# Mutating a minibinder against a Pseudomonas Xre-like antitoxin

The target is an antitoxin Xre-like helix-turn-helix domain-containing protein from Pseudomonas, or possibly one domain of it: MATLATVRPARDLSKEQGVTGLRAALNILDKWQASSEQACRILRISRSTYTRARQRDPAWSVGLDTDQLQRISMVLNIHAALRLLFDNPDNVYGFPAMANHNAFFNGRAPLEIMAQGDMISLYETYRRIDALRGAQW

The starting binder has 70 residues: NDYLDALLRYHRELMSGEIEELTEDEMREIDSSYRAVRDNPDISDDDKLIAEFMYMVLRSEFEENQRRKQ

Computed backbone of the complex, before any changes:
Amino acid sequence: MATLATVRPARDLSKEQGVTGLRAALNILDKWQASSEQACRILRISRSTYTRARQRDPAWSVGLDTDQLQRISMVLNIHAALRLLFDNPDNVYGFPAMANHNAFFNGRAPLEIMAQGDMISLYETYRRIDALRGAQW
Amino acid sequence: NDYLDALLRYHRELMSGEIEELTEDEMREIDSSYRAVRDNPDISDDDKLIAEFMYMVLRSEFEENQRRKQ
């Protein structure tokens, strides 16, 4: 039964590995046009962490907990699903910011749902986008 | 880019449980896919960072599984 399509819990990573993932996720969020407030809610990071990660200081590191690493992985998984769905980068990066009238999104942009800040909203957004690749719902 | 997409696919499949454990052949494909992305001047720095993170996770999982077998 694949009802959870379960994202394996992120294993503990070194601080360097976590910062790499954090910066990758933030780059994706920027291309999705997420505000700083939205990005911080999606990844559950402080504004200070957001600012420091974006400065790209190679000496800076931060410890991320399991929940934060799972959120980073989820952002990357959503990005991967969009790349399979669309060949055009304008659609890969534009789709999350566009109002979506599928019942789950109900006229809201996927990014708005993701930015509610809970893991279930982020996970359900991933599931709904990933399902668009399949022939069945 | 096919190589970046391969890294993303392995990561998704490992995290979802579709792959329980990376084989040595799979890890060799992952290694070469990462190098192809890293060394390609036409791939953006943002995509290279994604590839680097995917590679770190996949290699960490492979090495941990190898340790458990000892």

The site is mostly helical. Binder helix 3 lays Ile50, Phe53 and Met54 across a hydrophobic patch that includes target Leu13, Ile28, Ile72 and Leu76, while helix 1 lies near target Arg8, Ala80, Arg83 and Arg133.

Structures and outcomes alike come from computational prediction, with no assay behind them. Each variant is compared with the parent sequence, the best design up to that point.

## Glutamate 52 to serine

Predicted binding is reduced, and the mutation is dropped. Binder Glu52 rests against target Thr20, which serine only grazes, so the longer side chain probably supplies useful packing.

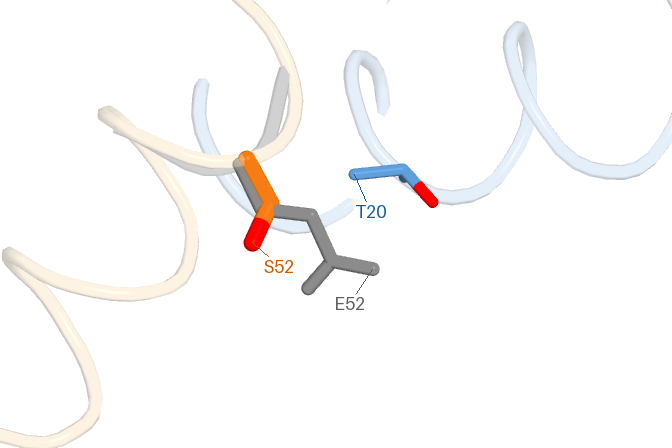
Glutamate 52 to serine beside target Thr20, with the old side chain gray, the new one orange and target residues blue. Only one of the repeated predictions is pictured each time, with dashes for its possible hydrogen bonds; the description keeps to bonds found in a majority of the models.

## Arginine 12 to methionine

The modelled interface improves greatly, and this variant becomes the parent sequence. Arginine holds a positive charge near target Arg133, whereas methionine nestles against target Asn77, Ala80, Ala81 and Tyr126. Nearby binder residues also gain contacts with target Arg83 and Leu84. The likely benefit is relief of repulsion together with new hydrophobic packing.

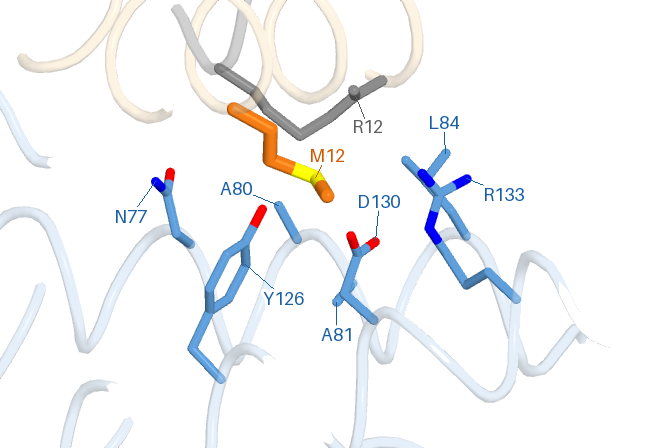
Arginine 12 to methionine among target Asn77, Ala80, Ala81, Tyr126 and Arg133.

## Leucine 14 to tyrosine, arginine 68 to tryptophan

Predicted binding is essentially unchanged, so neither is kept. Tyrosine lies against target Arg8 as leucine does, but without the backbone hydrogen bond. Tryptophan removes a like charge near target Arg11 yet finds no lasting contact.

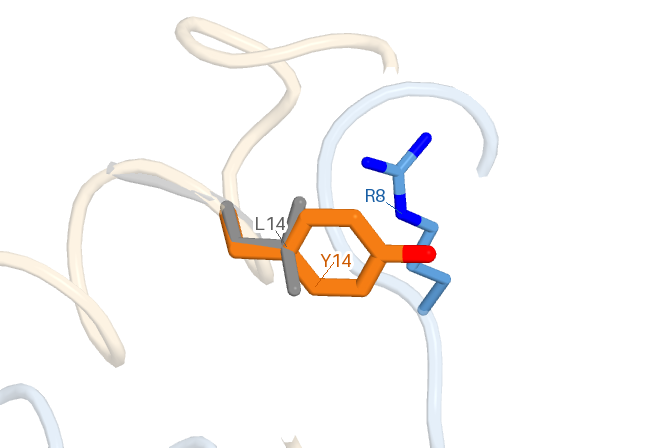
Leucine 14 to tyrosine beside target Arg8.

## Methionine 54 to glutamine

The modelled interface deteriorates sharply, and methionine stays. It packs against target Leu76, which glutamine scarcely meets. The two are similar in length, suggesting that a polar amide suits this hydrophobic surface poorly.

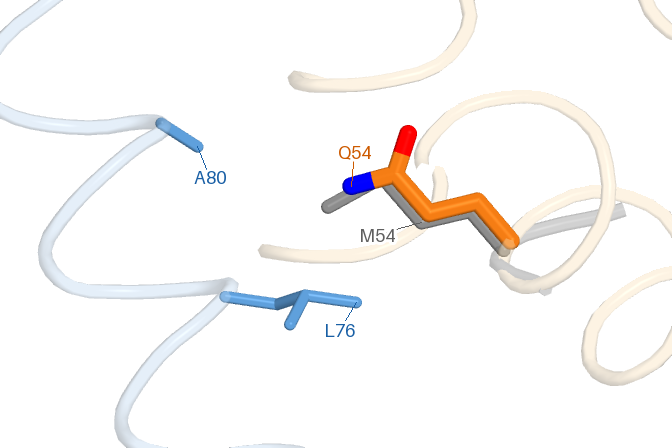
Methionine 54 to glutamine near target Leu76 and Ala80.

## Leucine 4 to lysine, methionine 12 to phenylalanine, aspartate 46 to alanine

Predicted binding is greatly reduced, and all three are discarded. In the parent sequence, Leu4 brushes target Arg83, Met12 fills its niche, and Asp46 bonds to target Asn27 and Lys31. The variant cannot be placed reliably; crowding by phenylalanine and lost polar bonds are both plausible causes.

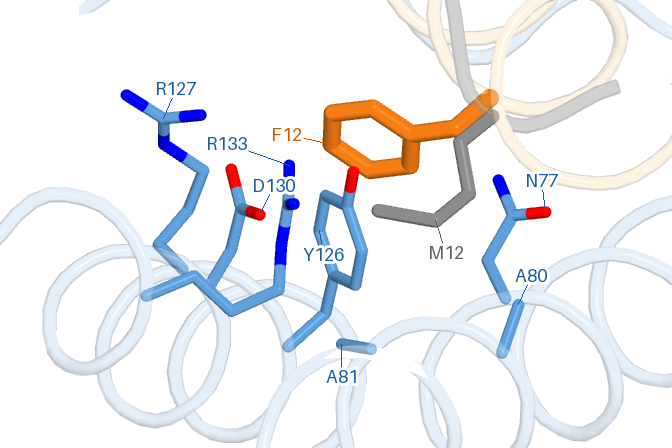
Methionine 12 to phenylalanine, overlaid on the parent sequence's pose, with target Asn77, Ala80, Ala81 and Tyr126.

## Aspartate 47 to arginine

This charge reversal greatly reduces predicted binding and is not kept. Binder Asp47 forms a salt bridge with target Arg83. Arginine presumably turns attraction into repulsion, though the variant gives no dependable binding geometry to inspect.

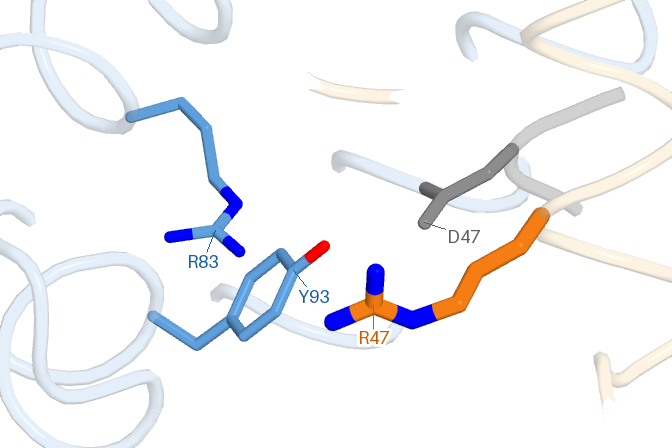
Aspartate 47 to arginine near target Arg83 and Tyr93.

## Glutamate 61 to phenylalanine

The modelled interface holds about level, so the parent sequence stands. Salt bridges to target Arg8 and Arg11 give way to a ring lying against Arg8. Either that packing compensates or the bridges contribute little.

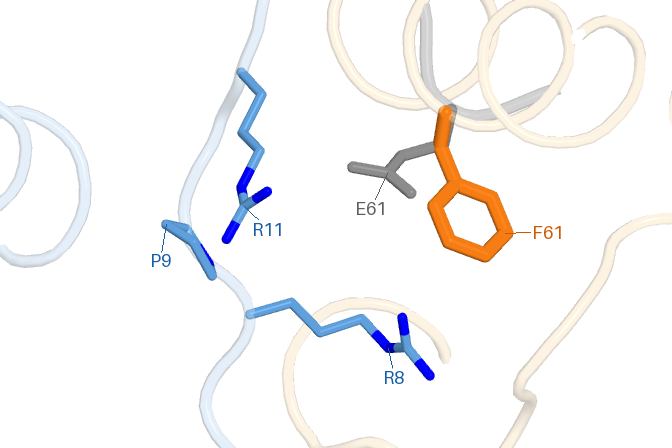
Glutamate 61 to phenylalanine beside target Arg8, Pro9 and Arg11.

## Leucine 4 to tyrosine, aspartate 47 to tryptophan, valine 57 to tryptophan

The modelled interface deteriorates severely, and none is retained. Beforehand, binder Leu4 skims target Arg83, binder Asp47 pairs with that arginine, and binder Val57 grazes target Ala10 and Leu13. Afterwards no reliable pose emerges. The lost salt bridge is a suspect, as is the added bulk.

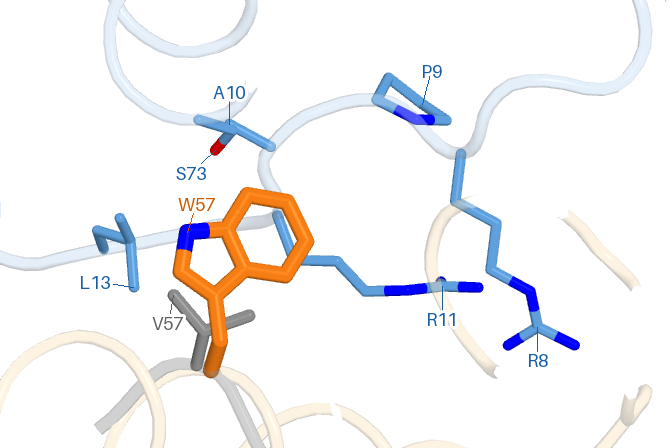
Valine 57 to tryptophan among target Ala10, Arg11, Leu13 and Ser73.

## Leucine 14 to tyrosine, serine 16 to threonine

Predicted binding is improved, and both are carried forward. Tyrosine now keeps the backbone hydrogen bond to target Arg8 and adds further hydrogen bonding. Threonine settles against target Tyr126, which serine only brushes, and binder Ile50 gains target Leu76. Tyrosine brings no net gain in its earlier pairing, but neither mutation is tested alone.

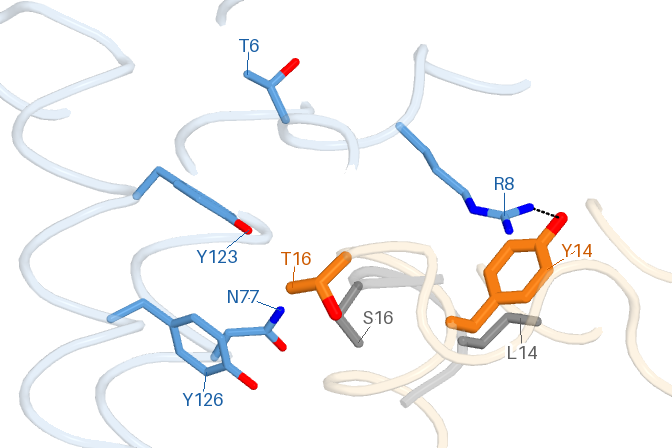
Serine 16 to threonine and leucine 14 to tyrosine, with target Thr6, Arg8 and Tyr126.

## Isoleucine 50 to leucine

The modelled interface deteriorates, so isoleucine remains. It spans target Ile28 and Leu76, whereas leucine holds only Leu76. With hydrophobicity so similar, side-chain shape is the probable explanation.

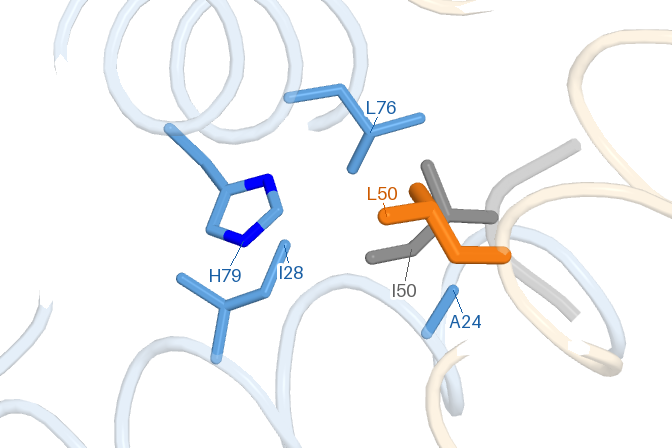
Isoleucine 50 to leucine near target Ile28 and Leu76.

## Leucine 8 to phenylalanine, leucine 49 to glutamate, methionine 56 to alanine

Together these improve predicted binding and enter the parent sequence. Glutamate gives up target Thr20 but still lies along target Arg23 and Ala24, adding a salt bridge to target Arg56. Phenylalanine retains target Ala80 and Arg83, alanine retains target Gln17, and binder Phe53 trades target Thr20 for Leu69. The salt bridge is an appealing explanation, but its contribution is not isolated.

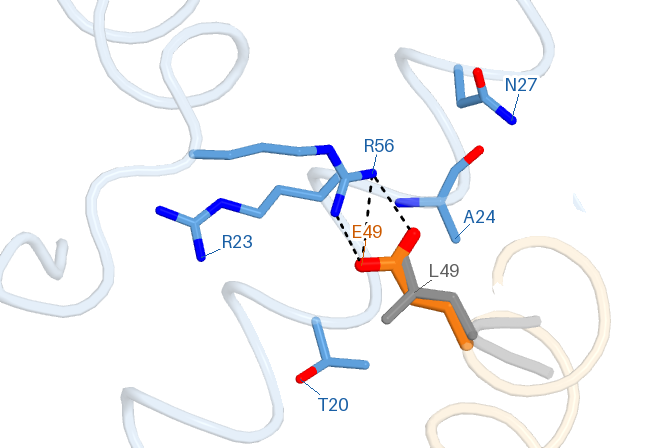
Leucine 49 to glutamate among target Thr20, Arg23, Ala24 and Arg56.

## Glycine 17 to glutamate, alanine 56 to leucine, asparagine 65 to glutamine

Predicted binding stays about the same, and the set is left behind. Binder positions 17 and 65 make marginal contact at most, before or after, and leucine meets target Gln17 just as alanine does. Contact shifts elsewhere, including binder Glu18 approaching the like-charged target Asp130, have no evident net effect.

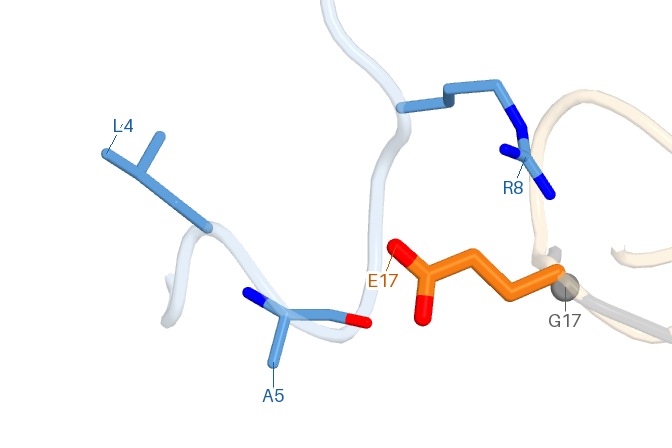
Glycine 17 to glutamate near target Leu4, Ala5 and Arg8.

## Methionine 12 to glycine, isoleucine 50 to methionine, glutamate 64 to threonine

The modelled interface deteriorates, leaving the parent sequence in place. Binder Met50 keeps isoleucine's partners and adds target His79, while threonine replaces a like-charge approach to target Asp12 with a hydrogen bond. Glycine, however, vacates the niche around target Ala80, Ala81 and Tyr126, which may outweigh those gains.

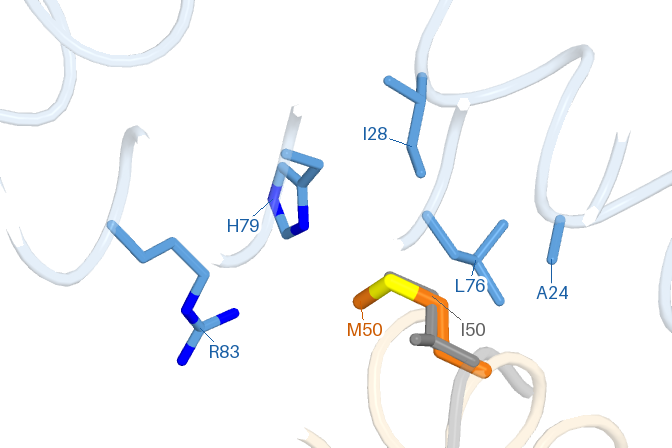
Isoleucine 50 to methionine among target Ile28, Leu76 and His79.

## Phenylalanine 53 to isoleucine

Predicted binding is reduced, and phenylalanine stays. Its ring reaches target Leu13, Gly21, Leu69, Ile72 and Leu76, whereas isoleucine meets only target Gln17 and Gly21. Binder Ile50 and Glu52 also lose contacts. The smaller side chain apparently underfills the pocket.

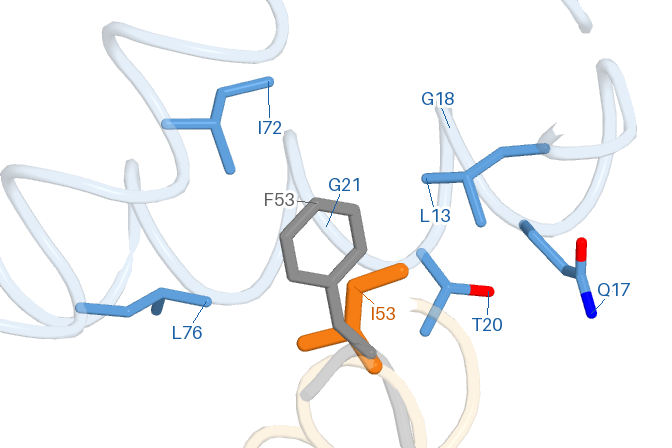
Phenylalanine 53 to isoleucine among target Leu13, Gln17, Gly21, Ile72 and Leu76.

## Methionine 12 to leucine, glutamate 49 to aspartate, arginine 68 to histidine

Here the modelled interface deteriorates, and none is adopted. Leucine keeps methionine's partners except target Leu84, which binder Phe8 picks up. Aspartate preserves the bridge to target Arg56 but loses packing against target Arg23 and Ala24. Histidine removes a like charge near target Arg11 without forming a stable contact. Either packing loss could be responsible.

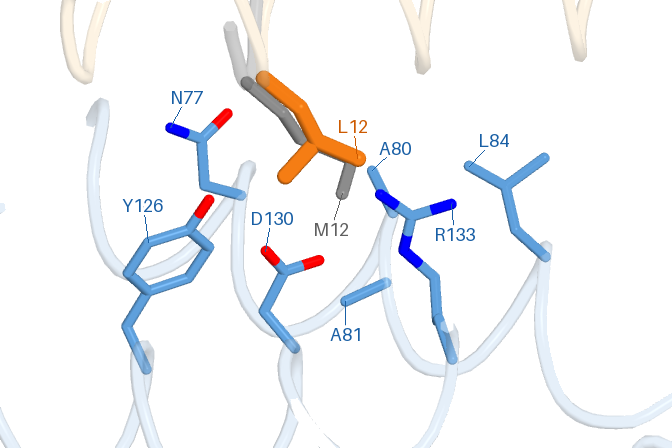
Methionine 12 to leucine among target Asn77, Ala80, Ala81, Leu84 and Tyr126.

## Aspartate 46 to histidine

Predicted binding is effectively unchanged, and aspartate is retained. Histidine loses the salt bridge to target Lys31, but still hydrogen-bonds to target Asn27 and adds packing there and against target Ala24 and Ile28. The trade appears even.

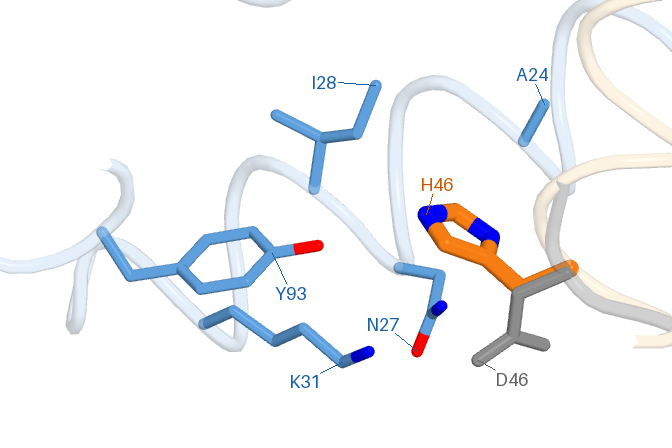
Aspartate 46 to histidine beside target Ala24, Asn27, Ile28 and Lys31.

## Leucine 4 to phenylalanine, glutamate 49 to glutamine

With this pair, predicted binding is reduced, so both are dropped. Phenylalanine makes fuller contact with target Arg83 than leucine does. Glutamine preserves packing against target Arg23 and Ala24 but loses the bridge to target Arg56. That points to the missing charge, although phenylalanine cannot be excluded.

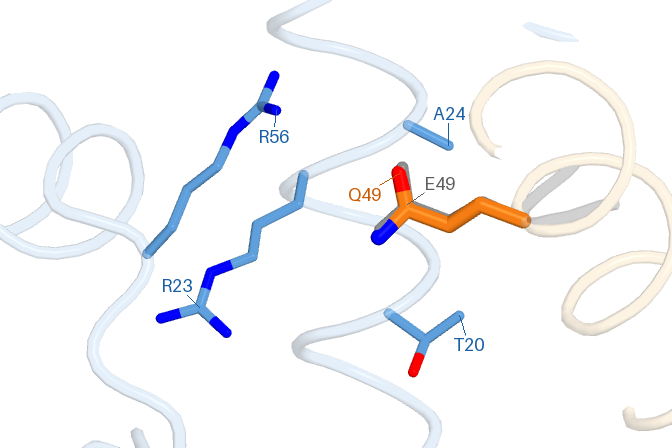
Glutamate 49 to glutamine near target Arg23, Ala24 and Arg56.

## The resulting design and what the target favors

The best design carries leucine 8 to phenylalanine, arginine 12 to methionine, leucine 14 to tyrosine, serine 16 to threonine, leucine 49 to glutamate and methionine 56 to alanine. Its interface is confidently modelled, and predicted binding is greatly improved over the start.

Its sequence is: NDYLDALFRYHMEYMTGEIEELTEDEMREIDSSYRAVRDNPDISDDDKEIAEFMYAVLRSEFEENQRRKQ

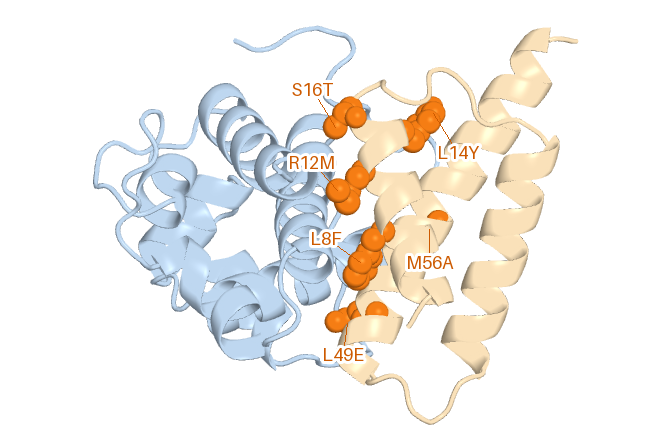
The final complex, with the target pale blue, the binder pale orange and side chains that differ from the start as orange spheres.

The predictions favor a closely fitted hydrophobic center on the binder: flexible methionine at 12, branched isoleucine at 50, an aromatic ring at 53 and nonpolar methionine at 54. Around it they favor Asp47 facing target Arg83 and a side chain at 52 long enough to reach target Thr20. Evidence from combined mutations also supports binder Glu49 facing target Arg56, and binder Tyr14 and Thr16 against target Arg8 and Tyr126, respectively.

Binder positions 56 and 61 look more tolerant, and 46 accepts histidine. The predictions argue against arginine at 12 or 47, where the target presents arginines of its own, and against shrinking the hydrophobic center or making it polar.